The target is the 8-oxo-dGTP diphosphatase of an Acholeplasmataceae bacterium.

Target sequence: MYKYTLCFIKRDNQVLMINRNKSPWMGCWNGLGGKIEDGENPTQCIKRELVEEANIDESFYDLKFKGIVTWNQEEFGFDGGLYLYIAELKKEINFFYPLKTREGILDFKEIDWVVSNDNYGTSHNIKYFLPYALKSDILREYNCYFEKNILKKVDVKLIAEDYFEKISY

Starting minibinder sequence: SLADLPPDVQDVMQDNMAFMVFPGPTEDEAEADEDSERGIRARRRRAFVRAQMEQHIKDNLSPENQKKAMKFLRKMMGDN

Co-folded model of the target and the binder:
Amino acid sequence: MYKYTLCFIKRDNQVLMINRNKSPWMGCWNGLGGKIEDGENPTQCIKRELVEEANIDESFYDLKFKGIVTWNQEEFGFDGGLYLYIAELKKEINFFYPLKTREGILDFKEIDWVVSNDNYGTSHNIKYFLPYALKSDILREYNCYFEKNILKKVDVKLIAEDYFEKISY
Amino acid sequence: SLADLPPDVQDVMQDNMAFMVFPGPTEDEAEADEDSERGIRARRRRAFVRAQMEQHIKDNLSPENQKKAMKFLRKMMGDN
Repeated sequence: MYKYTLCFIKRDNQVLMINRNKSPWMGCWNGLGGKIEDGENPTQCIKRELVEEANIDESFYDLKFKGIVTWNQEEFGFDGGLYLYIAELKKEINFFYPLKTREGILDFKEIDWVVSNDNYGTSHNIKYFLPYALKSDILREYNCYFEKNILKKVDVKLIAEDYFEKISY
Repeated sequence: SLADLPPDVQDVMQDNMAFMVFPGPTEDEAEADEDSERGIRARRRRAFVRAQMEQHIKDNLSPENQKKAMKFLRKMMGDN
């Protein structure tokens, strides 16, 4: 069971991002999400985090699991991953963006900006997985390979359609 | 290795790794001449990543465990 979740709320050609005012990624734009708490599954975690971080409850979206982002850095003993989601909006949000919150600043960012090669304003290797996640419901693993702190490659693999059923519920 | 550190240090360092999915320099940029535009960008990005990791350590650990985490981070980042 991985410890983290990540979700991008999609609206047209945009995704909702957060620039958090707390560590570890102050000053960078990221998807919504966080750590899975005791007694909850990854889907429950994302639903809770979307309320906590963005004040958006599940009536506003259809939630789609898209796979996992993983990392295995053996030299220092890191082995982990996160559960990746897209939330597709199904009704209008009554907030104006950018929106200042207690967690940081929320804004809808153009997908083309988010995934551009020259983007230094986003965190994570979002450009390596977000286009796949937005285009299809096929479940994938996005395996991040590091040497020390340098990302050397991201291997993209299909995973079984029933993957999430085995680890949830 | 990470497993040899206190549990709260392990958690903080794993948080840092999860967010290190943020692209650091490409291998090409890491090998670039340090005075070139690409070399300067690579150094700036490494400094940013390190600062974020250090801030997370400072925010979430006791002073004693901060020392352990900082030592581990220096090894991971390749510092002397």

All structures and binding effects described here were computed, and none was measured.

The first trial, M13P+Q14N+F19I, was predicted to be very harmful. In the starting binder, Met13 rested on target Phe78, Gln14 made only glancing contact, and Phe19 lay against target Pro24, Trp25 and His124. The variant could not be placed reliably on the target, so its contacts are unknown. Proline may have disrupted the first helix, and isoleucine may have been a poor substitute for a flat ring.

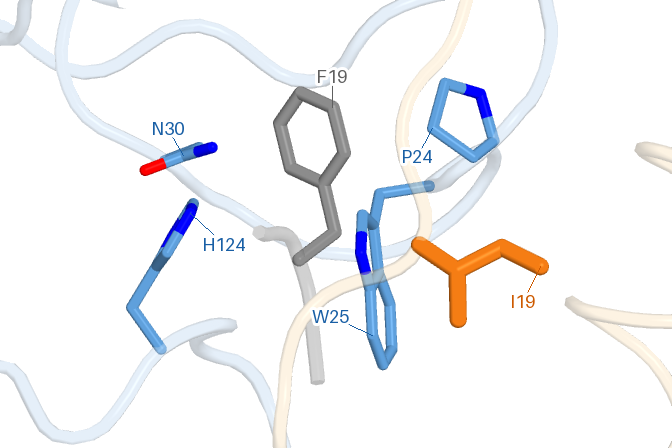
F19I is shown near target Pro24, Trp25, Asn30 and His124, with the variant laid onto the earlier pose, the old side chain gray, the new one orange and target residues blue. Throughout, dashed lines are the polar contacts of just the one model drawn; the text counts only contacts that most of the models share.

With M20A+P23T+F48W, computed binding went up sharply. Binder position 20, at the edge of the interface, exchanged a light touch on target Trp25 for one on Phe146. Thr23 settled against target Ser123, where proline had only grazed His124. In the third helix, the larger ring of Trp48 covered target Gly27 as well as Cys28. Binder Phe22 also gained target Leu6 and Leu82, suggesting a better-seated first helix, though no single mutation could be credited. This variant became the parent.

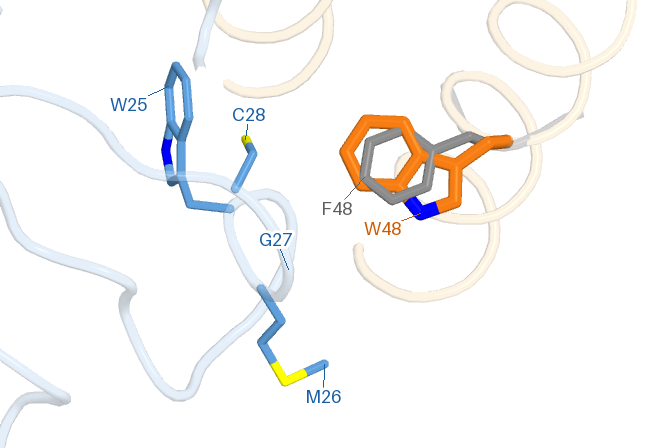
F48W is shown with target Trp25, Met26, Gly27 and Cys28.

M17L+P25L+V49A was predicted to impair binding. In the first helix, binder Met17 had reached target Trp71, Gln73, Phe78 and Phe146, whereas the shorter, branched leucine missed both phenylalanines. Loop residue Leu25 kept the backbone hydrogen bond to target Leu151, and position 49 had no lasting contact in either form. Binder Phe22 lost its backbone bond to target Asn125, so the cost may have extended beyond the mutated sites.

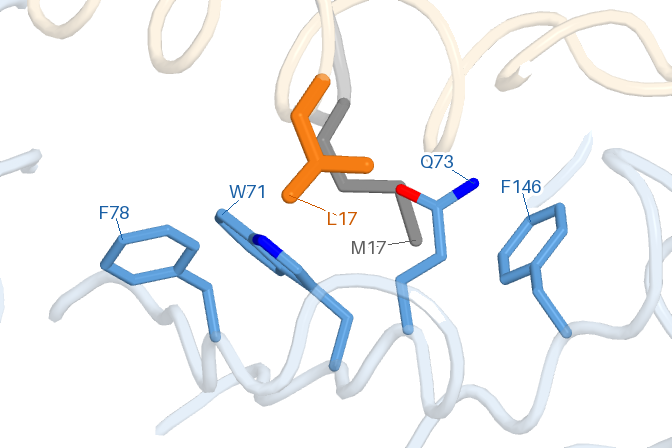
M17L is shown with target Trp71, Gln73, Phe78 and Phe146.

Predicted affinity was much lower for E29P+R45K. Binder Glu29, in the second helix, and Arg45, in the third, had both rested on target Tyr120. Glu29 also hydrogen-bonded to it, while Arg45 bonded to His124 and the backbone of Tyr120 and Thr122. Pro29 and Lys45 barely met the target. Lysine kept the charge but lacked arginine's flat, branched hydrogen-bonding group, and proline may have distorted its helix.

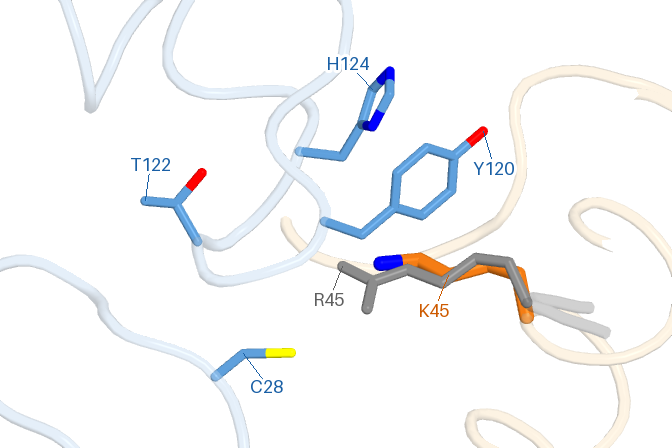
R45K is shown with target Cys28, Tyr120, Thr122 and His124.

T23N+R38L+R50W was also predicted to be very harmful. Binder Asn23 stayed against target Ser123 and added a hydrogen bond to it, but neighboring Gly24 lost its backbone bond to target Asn125. In the third helix, Leu38 gave up arginine's salt bridge to target Asp118, and Trp50, like the arginine before it, found no steady partner. Losing the charge pair while adding unused hydrophobic surface plausibly outweighed the new bond.

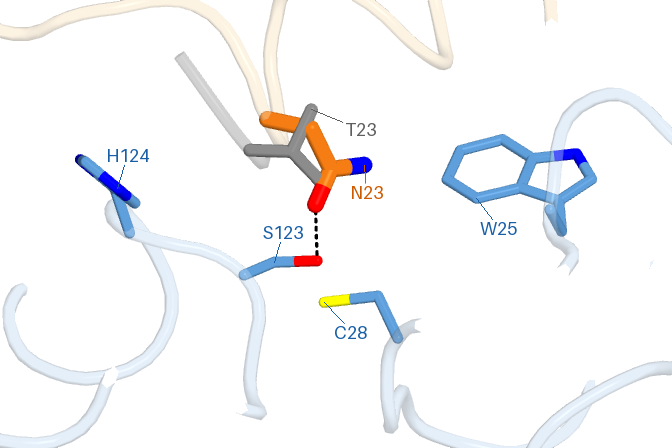
T23N is shown with target Trp25, Cys28, Ser123 and His124.

Computed binding went down with P25M+R45Y. Binder Met25 kept the backbone bond to target Leu151 and added contact with Ile150. Tyr45 lay against target Tyr120 and His124 and still hydrogen-bonded to the histidine, but arginine's bonds to the Tyr120 and Thr122 backbone were gone. Extra packing apparently did not make up for those bonds, or perhaps for proline's stiffening of the loop.

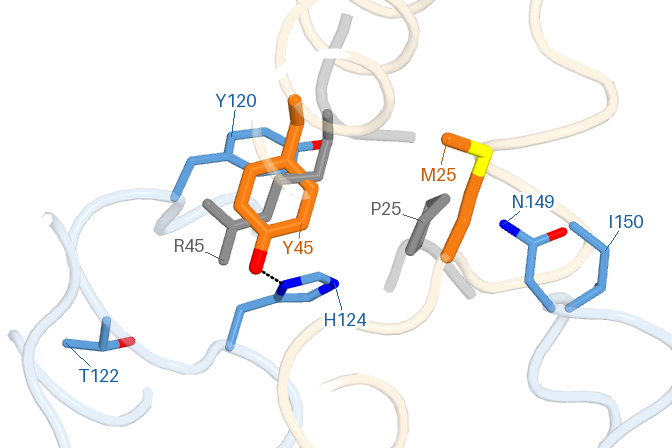
R45Y and P25M are shown with target Tyr120, Thr122, His124, Asn149 and Ile150.

The V21T+W48Y trial gave lower predicted affinity. Binder Val21 had sat among target Trp71, Cys144 and Phe146. Threonine, similar in shape but polar, kept the backbone bond to target Asn125 and lost Phe146. Tyr48 gained a hydrogen bond to the backbone of target Met26 but no longer covered Gly27. Both sites may have been better served by nonpolar surface than by a hydroxyl.

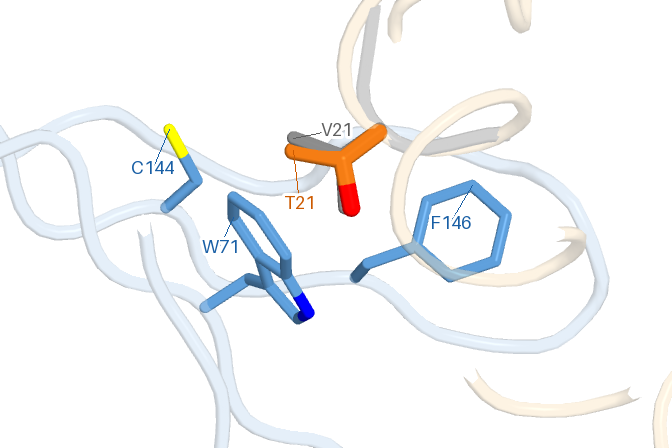
V21T is shown with target Trp71, Cys144 and Phe146.

A18P+G24R+H56N was predicted to impair binding severely. Binder Pro18 kept alanine's contact with target Tyr4 but lost Trp71, and probably strained the first helix. Arg24 reached target Gln73, Phe146 and Asn149, but without the backbone bonds that glycine had made to His124 and Asn125. In the third helix, Asn56 still bonded to target Ser23 but left Pro24, which histidine had covered. The new side-chain contacts seemed a poor exchange for the backbone anchoring.

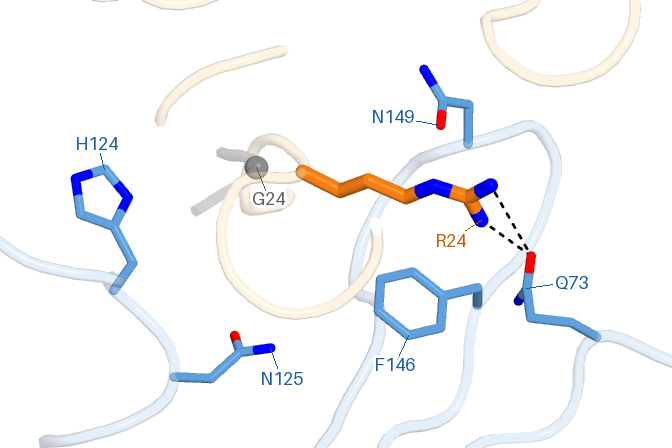
G24R is shown with target Gln73, His124, Asn125, Phe146 and Asn149.

For M13V+G78Y, computed binding went down. Binder Val13 no longer reached target Phe78, and the binder's own position 78, near its C terminus, had no steady contact as glycine or tyrosine. Backbone bonds from binder Leu2 to target Phe76 and from binder Val21 to target Asn125 also disappeared. Valine suits helices less well than methionine, so it may have unsettled the first helix.

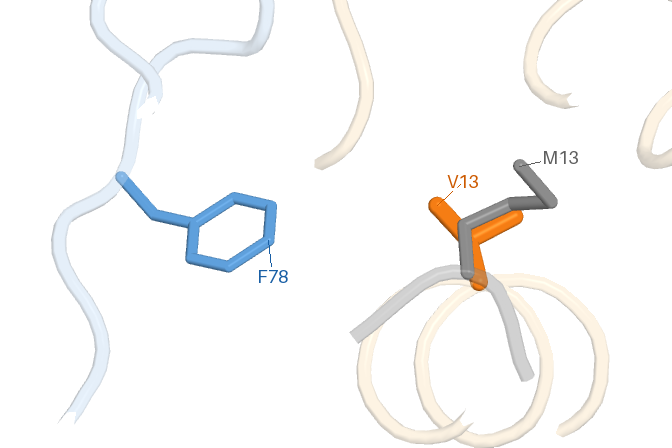
M13V is shown with target Phe78.

A18F+T23G brought a large drop in predicted affinity. Binder Phe18 added target Trp25 and Leu82 to alanine's contacts with Tyr4 and Trp71, while Gly23 lost threonine's contact with Ser123. Binder residues 22 and 24 both lost their backbone bonds to target Asn125. The bulky ring may have wedged the helix out of position, or glycine may have loosened its end.

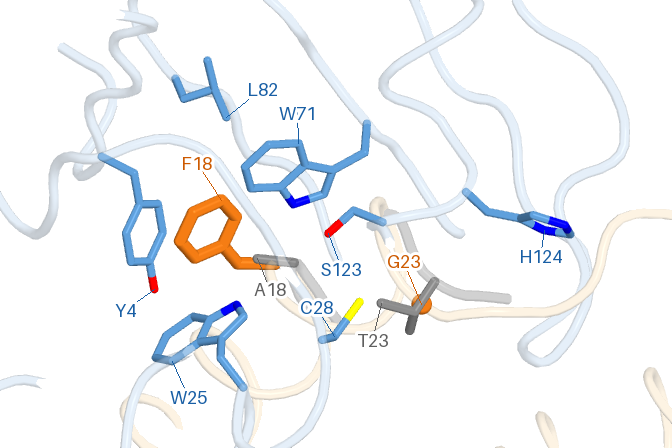
A18F and T23G are shown with target Tyr4, Trp25, Cys28, Trp71, Leu82, Ser123 and His124.

F19H+R50F was predicted to be harmless, though no improvement, and was not kept. Binder His19 preserved phenylalanine's packing on target Pro24 and Trp25 and added a hydrogen bond to the Pro24 backbone. Position 50 again made no lasting contact. A flat ring seemed sufficient at position 19, even a polar one.

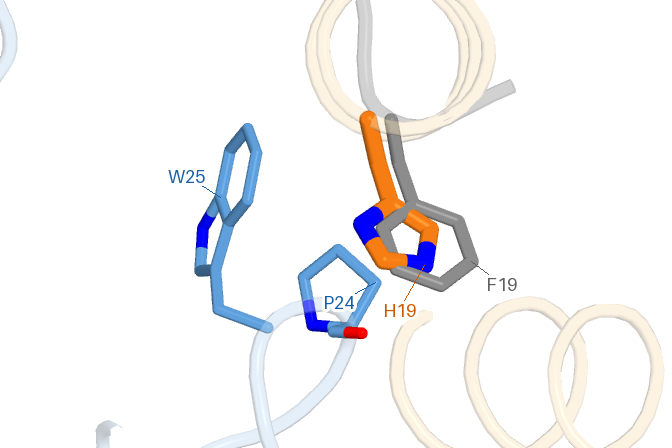
F19H is shown with target Pro24 and Trp25.

Computed binding fell steeply with E29Q+R45K+M76P. Binder Gln29 stayed against target Tyr120 but moved its hydrogen bond to His124. Lys45 held on to Tyr120 while losing arginine's bonds to target Thr122 and His124. Pro76, in the fourth helix, kept target Phe76 but lost Phe78. Both Lys45 variants had fared badly, although each also changed position 29 and introduced a helical proline.

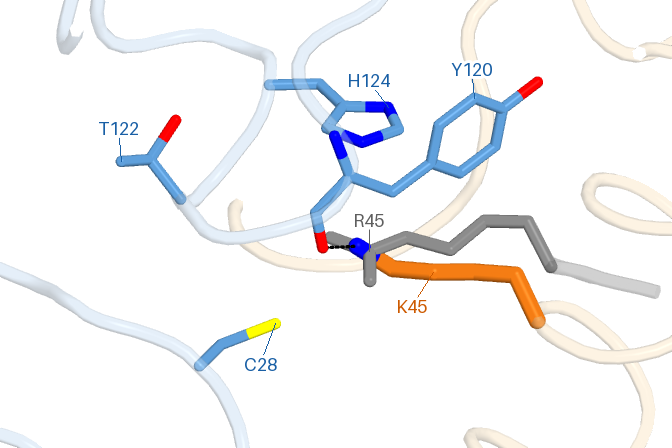
R45K is shown with target Cys28, Tyr120, Thr122 and His124.

L2Y+G24S was predicted to improve binding. Near the binder's N terminus, Tyr2 lay against both target Phe76 and Phe78, replacing leucine's packing on Phe78 and backbone bond to Phe76. Ser24 preserved glycine's backbone bonds to target His124 and Asn125, while adding contact with Phe146 and a hydrogen bond to Asn149. Unlike arginine, serine was apparently small enough to add contacts without displacing the loop. The gain came despite binder Met13 and Met76 leaving target Phe78, and could have stemmed from either mutation. This variant became the parent.

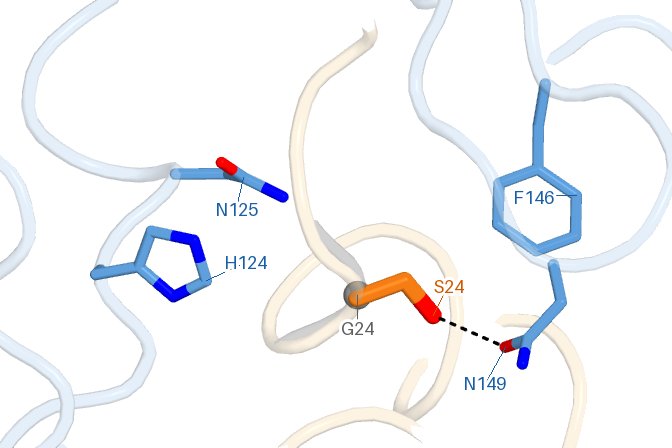
G24S is shown with target His124, Asn125, Phe146 and Asn149.

Against the new parent, V21A+P25V+R45M lowered predicted affinity. Binder Ala21 kept target Trp71 and Phe146 but fell short of Cys144, and Val25 retained the backbone bond to Leu151. Met45 rested on target Tyr120 and His124 but could not supply arginine's hydrogen bonds to the target backbone. An underfilled pocket and the missing bonds were both plausible costs.

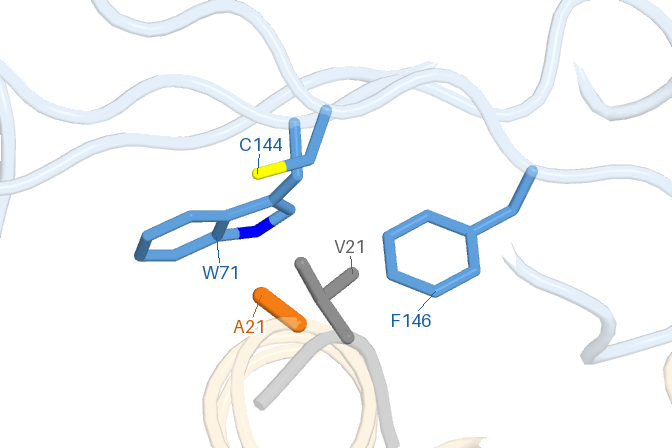
V21A is shown with target Trp71, Cys144 and Phe146.

F22Y+R45S was predicted to be highly harmful. Binder Phe22 had occupied a largely hydrophobic pocket formed by target Leu6, Trp25, Val69, Leu82, Ser123, Ile126 and Phe129. Tyrosine kept the backbone bonds to target His124 and Asn125 and gained Asn30, but lost Val69 and Ile126, suggesting that its hydroxyl fitted poorly. Ser45 lost the hold on target Tyr120 and Thr122 and only brushed His124.

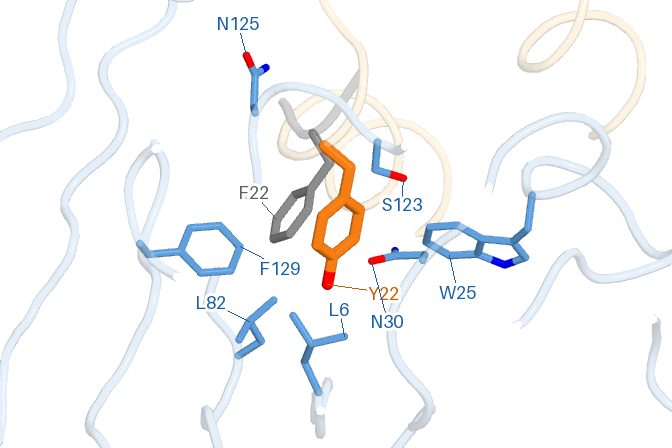
F22Y is shown with target Leu6, Trp25, Asn30, Leu82, Ser123, Asn125 and Phe129.

Computed binding was essentially unchanged by M17E+M77Y, and the parent was retained. Binder Glu17 exchanged methionine's contact with target Phe146 for Trp71, Gln73 and Phe76, hydrogen-bonding to Gln73. Tyr77, in the fourth helix, shifted from methionine's partner, target Asn149, to Phe146 and Lys148. The tyrosine may have compensated by covering the surface that position 17 had vacated.

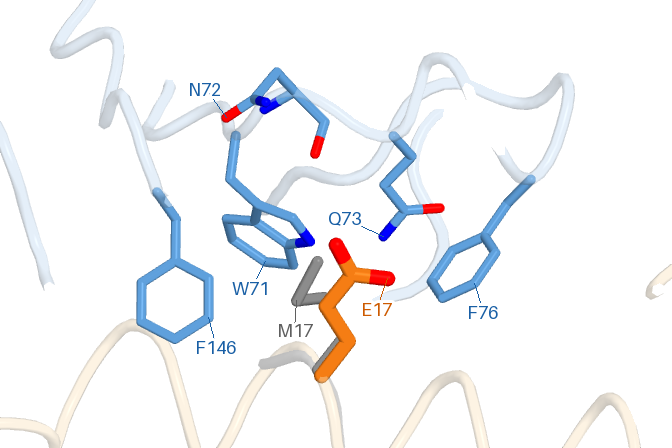
M17E is shown with target Trp71, Asn72, Gln73, Phe76 and Phe146.

E29L+V49L was predicted to impair binding. Binder Leu29 remained against target Tyr120 but lost glutamate's hydrogen bond to it and the contact with Asp118. Position 49 only grazed target Asn149 before and after. Removing the negative charge near Asp118 brought no net benefit, perhaps because the hydrogen bond mattered more.

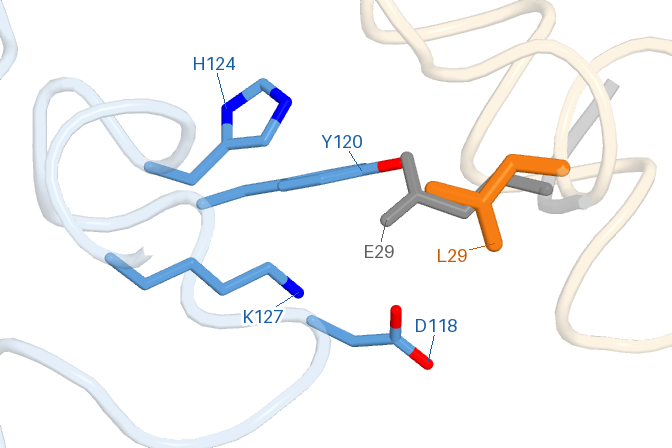
E29L is shown with target Asp118, Tyr120, His124 and Lys127.

The best design carried M20A+P23T+F48W and L2Y+G24S. It had a confidently modelled interface and much higher predicted affinity than the starting binder.

Final sequence: SYADLPPDVQDVMQDNMAFAVFTSPTEDEAEADEDSERGIRARRRRAWVRAQMEQHIKDNLSPENQKKAMKFLRKMMGDN

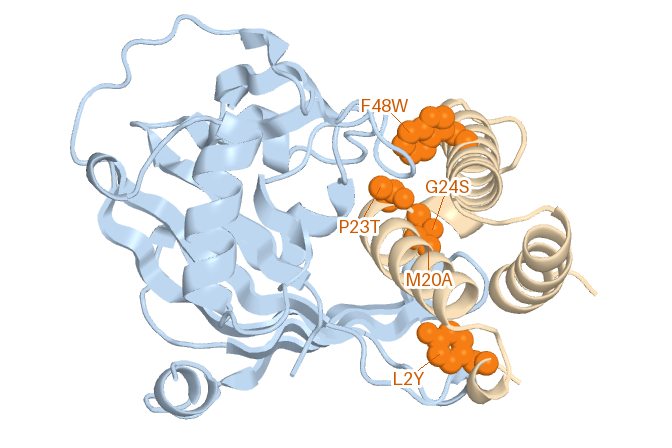
The final complex is shown with the target pale blue, the binder pale orange and the side chains that differ from the start as orange spheres.

For this target, the predictions favored an interface centered on the end of the binder's first helix. Phe22 filled the pocket around target Leu6, Val69 and Leu82, Val21 fitted among Trp71, Cys144 and Phe146, and the backbone of residues 21, 22 and 24 bonded to the target's His124–Asn125 segment. Around this core they favored alanine at binder positions 18 and 20, a flat ring at 19, threonine at 23, a small residue such as serine at 24, and proline at 25.

Farther out, they favored aromatic cover from binder Tyr2 on target Phe76 and Phe78 and from Trp48 on Gly27 and Cys28. The target's Asp118–Thr122 stretch suited charged, hydrogen-bonding partners, namely binder Glu29, Arg38 and Arg45, and every variant that replaced Arg45 fared worse. The binder's salt bridges from Asp11, Asp15 and Glu27 to target Lys3, Lys35 and Lys152 were present at both start and finish, but these residues were never mutated.

Because mutations always came in combination, these preferences remain inferences. The predictions argued against new helical prolines, hydroxyls at binder positions 21 and 22, bulk at 18 and 24, and added side-chain contacts that came at the expense of backbone hydrogen bonds to target Asn125.